# Fitting a helical minibinder to ribosomal protein uL30

A surface that mixes small hydrophobic features with polar and charged groups poses a chemical problem: a binder must cover the nonpolar parts without stripping water from polar groups for which it offers no partner. The site considered here, on large ribosomal subunit protein uL30 from *Pyrococcus furiosus*, is such a surface. All structures below, and every verdict on binding, come from computation rather than experiment.

Target sequence: MAKLAVIRIRGRVNVKRPVRDTLAMLRLHRVNHCVIVDDTPSYLGMLQKAKDYITWGEINAETLAKLIRKRGRLIGNKPVTDEYVKEKLGMTIEEFAQKVVNGEMSLKDLPNLKPVFRLHPPRGGFRGSKKRSFKEGGALGYRGEKINELIERML

Starting minibinder, 67 residues: SLVEEVERLIERVTNMEMKEIYRNVLRTLMHWAKRKGLMNSASFRRFLEELKRMVLAQIAEDIRRSQ

The starting binder meets the target with its second and third helices. On helix 2, Met18, Ile21 and Asn24 cover a target helix around Gly45, Gln48 and Lys49, while binder Val25, Thr28 and Leu29 gather on target Leu44, and binder Trp32 reaches target Met1. On helix 3, Phe47, Glu50, Leu51 and Met54 surround target Pro41.

Each step applies edits chosen by a script to the parent, meaning the best design so far. Target residues are labelled as such, and all others belong to the binder.

## 1. Ile21His

Ile21, on helix 2, lies against target Gly45, Gln48 and Lys49. With histidine there, the design comes out far behind in the prediction, and the parent stays.

The variant has no reliable placement on the target. Glycine leaves a shallow hollow on a helix surface, and a flat, polar imidazole probably fills it less well than an aliphatic side chain.

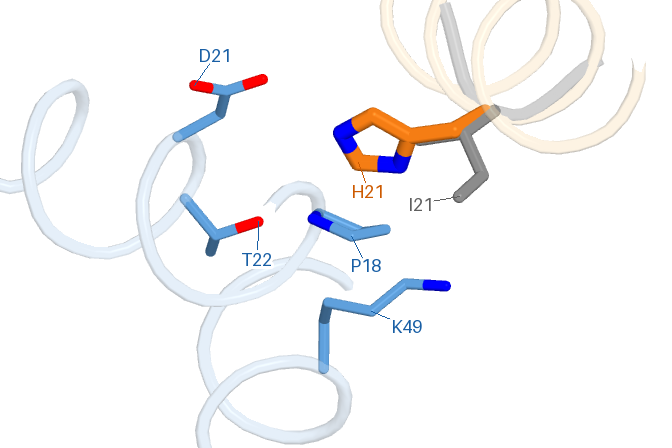
Ile21His, with the old binder overlaid on the new pose, showing the old side chain in gray, the new one in orange and target Pro18, Asp21, Thr22 and Lys49 in blue. In every panel, a dashed line is a polar contact in that particular model; the text follows the consensus of the predictions, so the two can differ.

## 2. Asn24Ser and Met54Asn

Asn24, on helix 2, hydrogen-bonds to target Gln48, and Met54, on helix 3, covers target Pro41 and Ser42. Together the edits fall far behind the parent in the prediction.

The modelled pose is too uncertain for contacts to be read. Serine may be too short to reach the glutamine, and asparagine offers the proline less nonpolar surface, but the two effects cannot be separated.

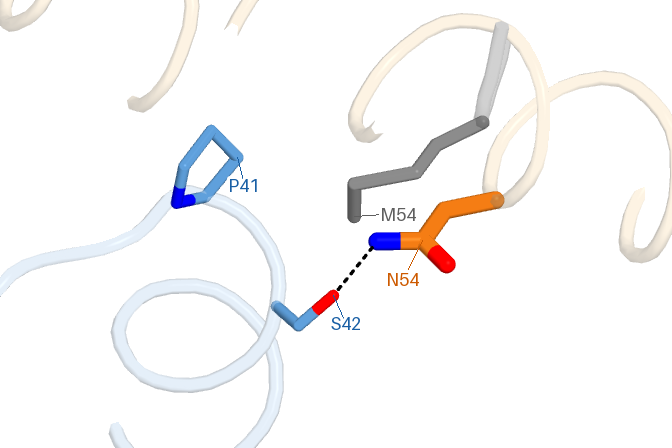
Met54Asn beside target Pro41 and Ser42.

## 3. Asn24Tyr and Ser43Trp

Asn24, the partner of target Gln48, becomes tyrosine, while Ser43 on helix 3, which only grazes target Met1, becomes tryptophan. The prediction puts this design about level with the parent, which is retained.

Tyr24 still touches and hydrogen-bonds to target Gln48, whereas Trp43 finds no lasting partner. Leu29 gains target Pro41, but Thr28, Trp32 and Phe47 lose packing. The added bulk seems to rearrange the interface without enlarging it usefully.

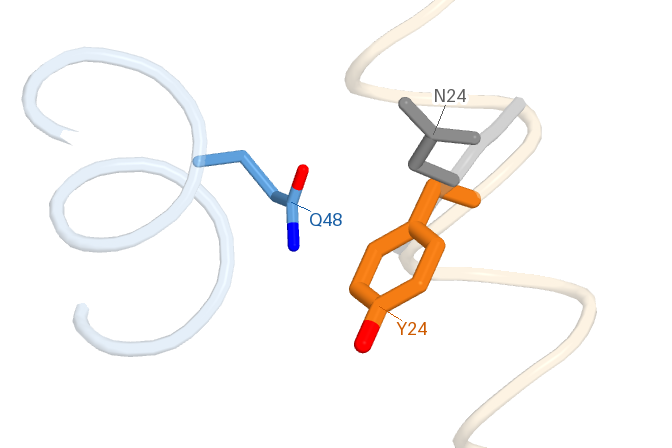
Asn24Tyr beside target Gln48.

## 4. Thr28Arg and Leu29Phe

Thr28 and Leu29, neighbours on helix 2, both rest on target Leu44. Enlarging both leaves the design far behind in the prediction, and neither edit is kept.

No trustworthy pose emerges. A charge beside the target's leucine, or a rigid ring in a space that fits an aliphatic chain, could each disturb the packing.

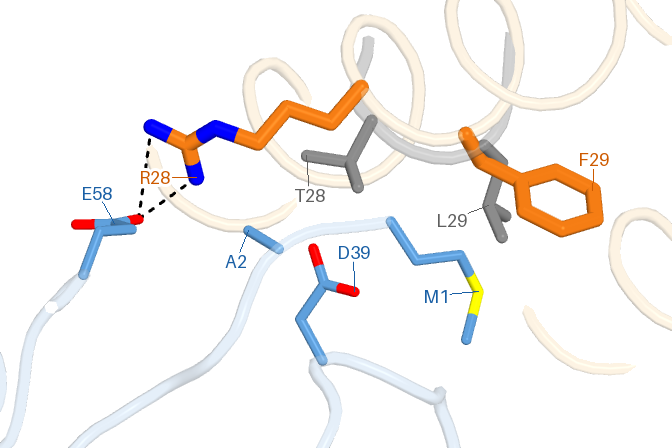
Thr28Arg and Leu29Phe, with the old binder overlaid on the new pose, near target Met1, Ala2, Asp39 and Glu58.

## 5. Thr28Leu

Thr28, in contact with target Leu44, now changes alone. The leucine variant comes out behind in the prediction and is dropped.

Leu28 leaves target Leu44 and only brushes target Gln48. Although Leu29 picks up target Pro41, the Asn24 hydrogen bond disappears, as do the contacts of Met18 with target Lys49 and Trp32 with target Met1. Leucine's forked end may nudge helix 2 out of position, outweighing its greater hydrophobicity.

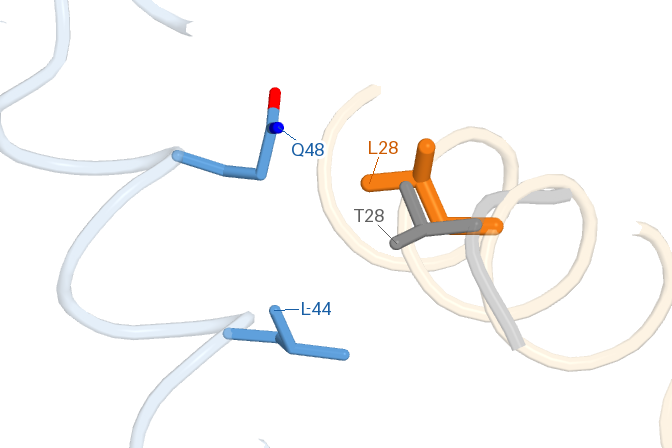
Thr28Leu with target Leu44 and Gln48.

## 6. Asn24Tyr

Tyrosine again replaces the asparagine that hydrogen-bonds to target Gln48, this time as a single edit. The design is neither ahead nor behind in the prediction, so Asn24 remains.

Tyr24 leans on target Gln48 without a hydrogen bond. Leu29 shifts from target Leu44 to target Pro41, and Thr28 and Leu51 lose their contacts. The ring's broad surface may compensate for what is lost.

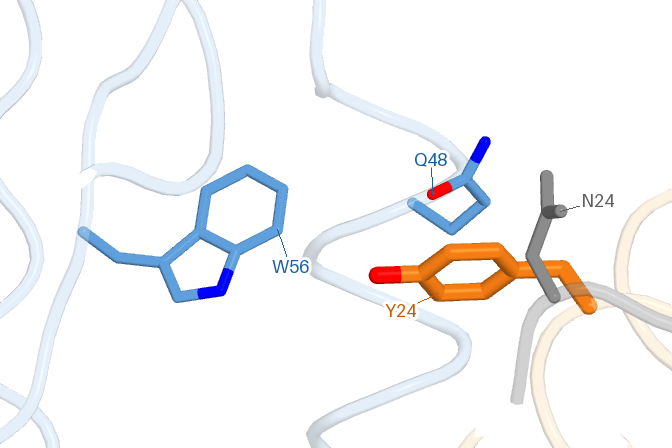
Asn24Tyr with target Gln48 and Trp56.

## 7. Asn24Tyr and Leu51Ala

The same edit opposite target Gln48 is paired with a shortening of Leu51, which touches target Pro41 from helix 3. In the prediction the pair slips slightly behind, and the parent stands.

Tyr24 and Ala51 still touch the same partners, but Trp32 and Phe47 lose target Met1, and Phe47 also loses target Asp39. Since Asn24Tyr alone is neutral, the small cost probably comes from alanine's thinner cover of the proline.

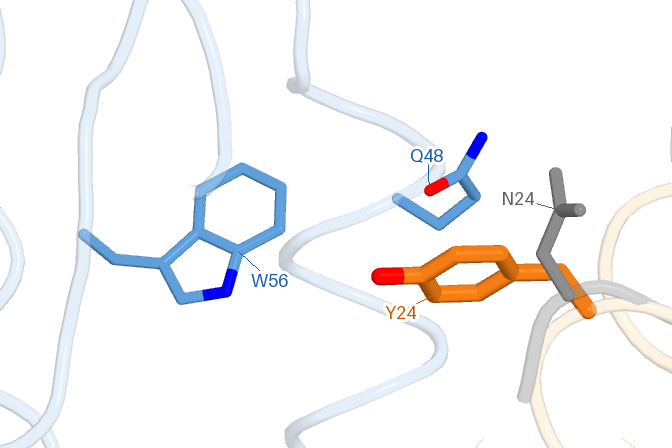
Asn24Tyr in the double variant, with target Gln48 and Trp56.

## 8. Met54Leu

Met54 lies across target Pro41 and Ser42, at the start of a target helix. Leucine puts the design behind in the prediction and is not adopted.

Leu54 touches the same residues, and the only loss is the distant contact of Trp32 with target Met1. The contacts do not readily explain the result, though methionine's flexible, unbranched chain may fit more closely.

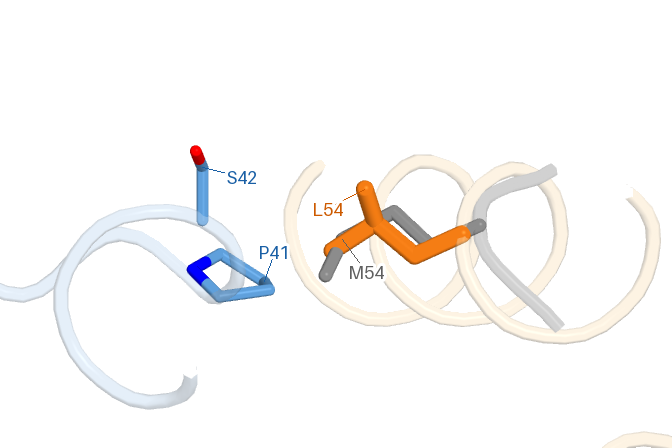
Met54Leu beside target Pro41 and Ser42.

## 9. Ile21Gln and Phe47Trp

Ile21 covers target Gly45, Gln48 and Lys49, while Phe47, on helix 3, spans target Met1, Asp39, Thr40 and Pro41. The prediction places the double variant far behind, leaving the parent unchanged.

Its position on the target is uncertain. Glutamine, like histidine earlier, brings polarity to an aliphatic position, which may be enough to explain the loss. Crowding by the larger indole could also contribute.

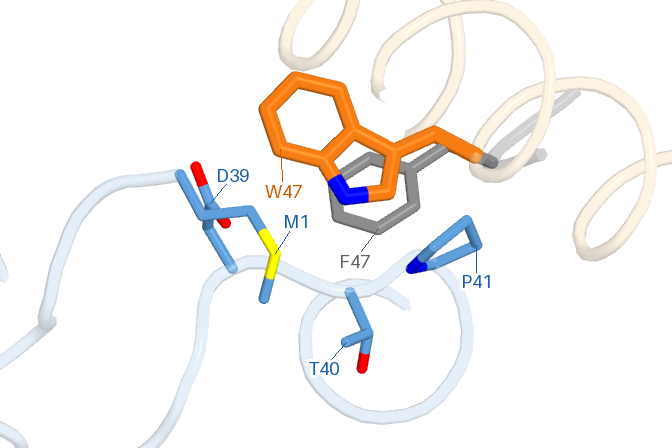
Phe47Trp among target Met1, Asp39, Thr40 and Pro41.

## 10. Ile21Val and Ala33Ser

Ile21, over target Gly45, Gln48 and Lys49, is shortened by one carbon, and Ala33, which has no steady contact from helix 2, gains a hydroxyl. The predicted result is roughly a tie, and neither edit is carried forward.

Val21 keeps isoleucine's partners, and Ser33 stays unengaged. Salt bridges appear from Glu17 to target Lys16 and from Glu20 to target Lys51, while Leu51 loses target Pro41. Nonpolar character seems to matter more at position 21 than exact size.

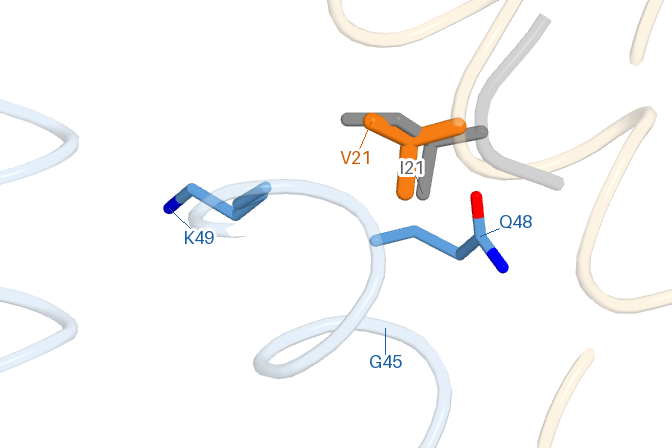
Ile21Val with target Gly45, Gln48 and Lys49.

## 11. Thr28Met

Methionine replaces the threonine resting on target Leu44. This design edges slightly ahead in the prediction and becomes the parent.

Met28 makes only glancing contact with target Leu44, Gln48 and Trp56. Being unbranched and uncharged, it may settle where leucine or arginine would fit poorly, although such light contacts explain little on their own.

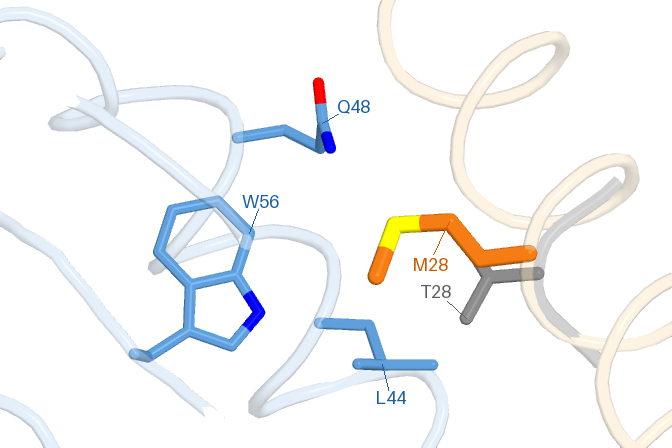
Thr28Met with target Leu44, Gln48 and Trp56.

## 12. Leu29Ala and Met54Asn

In the new parent, Leu29 touches target Pro41 and Leu44, and Met54 touches target Pro41 and Ser42. With both replaced, the design comes out behind in the prediction and is set aside.

Ala29 has no steady contact, and Asn54 trades packing for a hydrogen bond to target Ser42. Lys36 gains a salt bridge to target Glu145 and Phe47 reaches target Leu44, but Met18, Asn24 and Val25 lose interactions. The gains apparently fail to repay the lost cover around the proline, though neither edit is isolated.

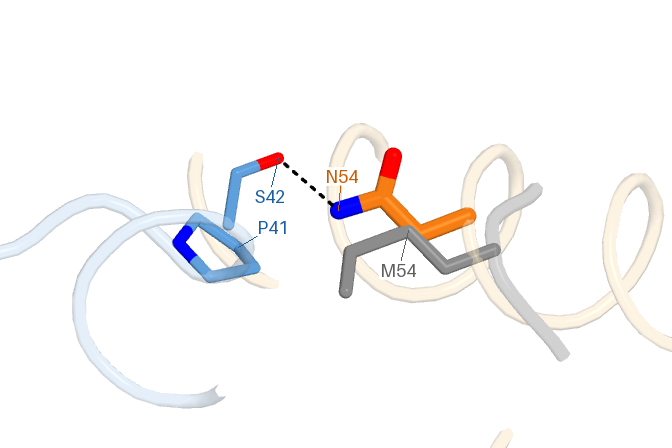
Met54Asn with target Pro41 and Ser42.

## 13. Met18Gln

Met18, on helix 2, lies along target Lys49. The glutamine variant trails the parent in the prediction, so methionine stays.

Gln18 scarcely reaches the lysine, while Trp32 gains contact with target Ala2. Lysine carries its charge on a long hydrocarbon stem, and methionine probably suits that stem better than an amide of similar length.

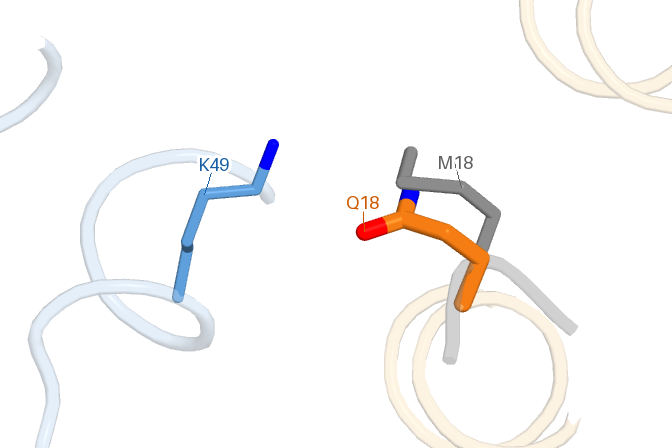
Met18Gln beside target Lys49.

## 14. His31Tyr and Trp32Phe

Toward the end of helix 2, His31 has no stable partner, and Trp32 in this parent only skims target Asp39. The two edits carry the design far ahead in the prediction, and both pass into the parent.

Phe32 nestles against target Leu4, Asp39, Glu58 and Tyr142, while Tyr31 lightly touches the last two. The smaller ring may enter a recess over the target's strands that the indole cannot, but the gain belongs to the pair because neither edit is made alone.

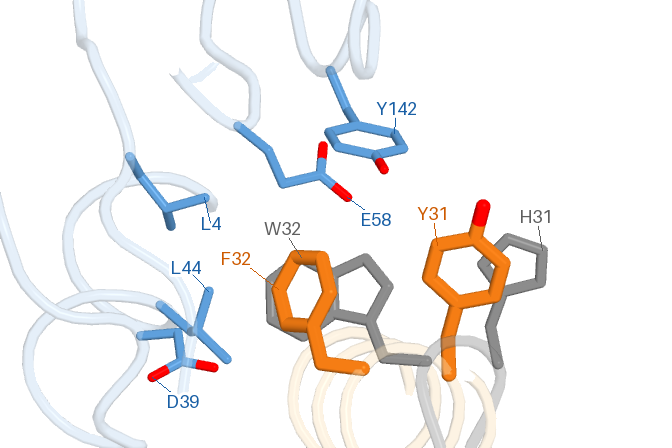
Trp32Phe and His31Tyr with target Leu4, Asp39, Leu44, Glu58 and Tyr142.

## 15. Lys36Arg

Lys36, on helix 2, hydrogen-bonds to the backbone of target Met1. Arginine runs about even with it in the prediction, and lysine is retained.

Arg36 preserves the bond and also packs against that methionine, which Phe47 ceases to touch. One contact seems simply to replace another.

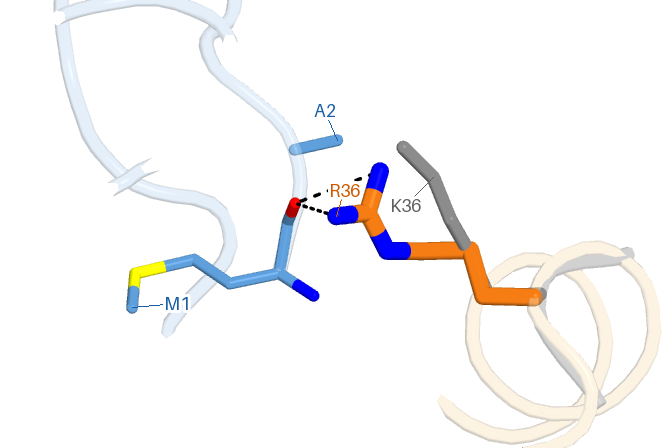
Lys36Arg beside target Met1 and Ala2.

## 16. Lys36Leu

Leucine replaces the same lysine, the hydrogen-bond donor to the backbone of target Met1. The prediction shows essentially no change, and the parent stays.

Leu36 rests against the methionine instead. Either packing substitutes for the bond, or a bond near the edge of the interface, in competition with water, is worth little.

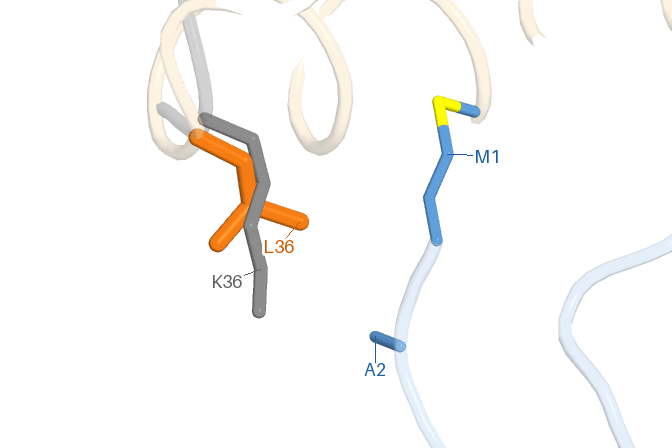
Lys36Leu beside target Met1 and Ala2.

## 17. Phe32Arg

Phe32 sits among target Leu4, Asp39, Glu58 and Tyr142. With arginine in its place, the design falls behind in the prediction and is discarded.

Arg32 forms salt bridges with both acids, Lys36 pairs with target Glu145, and Tyr31 settles on target Tyr142. However, contact with target Leu4 is lost, and Met18, Ile21 and Asn24 give up interactions with target Gln48 or Lys49. Satisfying the charges may draw helix 2 away from its other anchors.

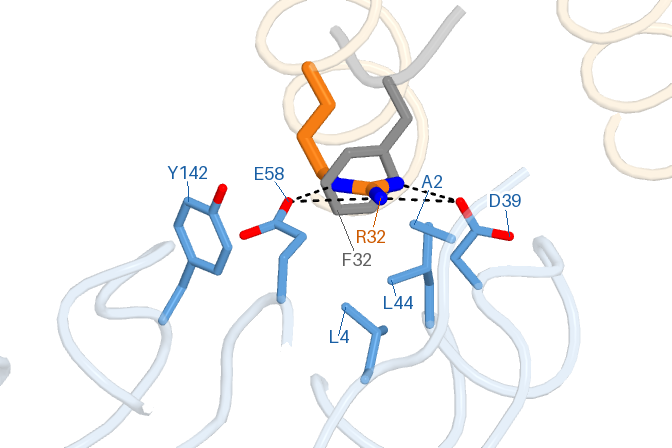
Phe32Arg among target Leu4, Asp39, Glu58 and Tyr142.

## 18. Phe47Arg

Phe47 covers target Met1, Asp39, Thr40 and Pro41, mostly loop residues. The arginine variant comes out ahead in the prediction and becomes the parent.

Arg47 still packs against target Met1 and Pro41, and it engages target Asp39 through both a salt bridge and a backbone hydrogen bond. Its stem probably does much of the ring's nonpolar work while its guanidinium satisfies the loop's polar groups. Unlike Arg32, it costs no contacts elsewhere.

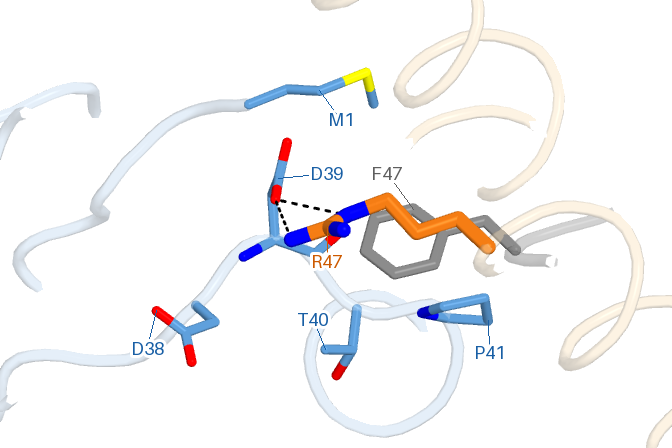
Phe47Arg with target Met1, Asp38, Asp39, Thr40 and Pro41.

## 19. Phe32Ile

Phe32 now touches target Ala2, Leu4, Asp39, Glu58 and Tyr142. Isoleucine finishes about level in the prediction, so phenylalanine remains.

Ile32 reaches only target Met1 and Asp39, but Met28 closes on target Leu44 and Tyr31 on target Tyr142. Lys36 exchanges its hydrogen bond for packing on target Met1. Neighbours appear to compensate, suggesting that position 32 need not be aromatic.

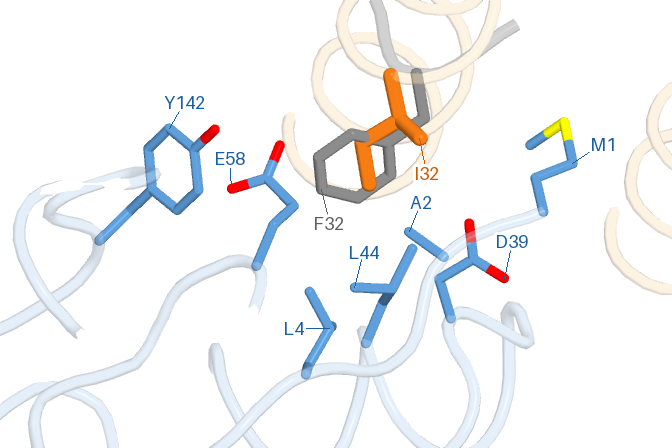
Phe32Ile among target Met1, Leu4, Asp39, Glu58 and Tyr142.

## The resulting design

The best design overall is that of step 18, carrying Thr28Met, His31Tyr, Trp32Phe and Phe47Arg. It comes out far ahead of the starting binder in the prediction, and its interface is modelled with confidence.

Final sequence: SLVEEVERLIERVTNMEMKEIYRNVLRMLMYFAKRKGLMNSASFRRRLEELKRMVLAQIAEDIRRSQ

In this model, Met28 lies against target Tyr142, and the unedited Arg35 forms salt bridges with target Glu58 and Glu145. Ala33, Leu38 and Phe44 help enclose target Met1.

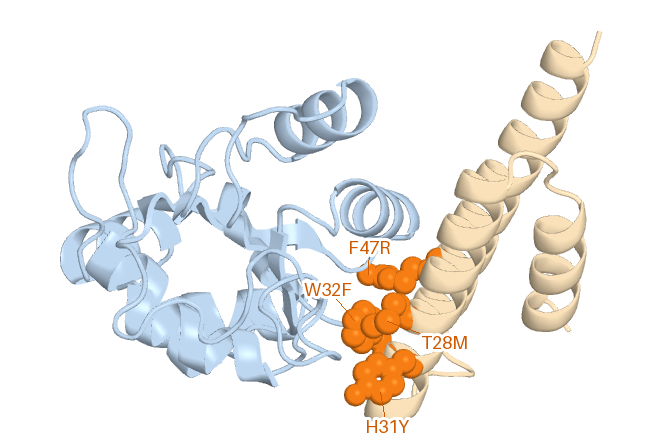
The whole final complex, with the target in pale blue, the binder in pale orange and the side chains that differ from the start as orange spheres.

## What this target wants from a binder

The predictions favor nonpolar cover along the target helix from Pro41 to Lys49. On the binder, this means methionine at 18 and 54, isoleucine or valine at 21, and probably leucine at 29 and 51, alongside the untested Val25. Position 24 accepts asparagine or tyrosine against target Gln48, and position 28 slightly prefers methionine to threonine.

Beyond that helix, the largest predicted gain comes from Tyr31 together with Phe32, near target Leu4, Glu58 and Tyr142, and isoleucine serves about as well at 32. Arginine is favored at 47, where it can pack and pair with target Asp39 at once. Position 36 tolerates lysine, arginine or leucine.

The predictions argue against glutamine at 18, histidine at 21, leucine at 28 or 54, and arginine at 32. Gln21, Arg28, Ala29, Phe29, Trp47 and Asn54 are also suspect, though seen only in paired edits. At this site, added salt bridges and hydrogen bonds appear to improve predicted binding only when the surrounding packing survives.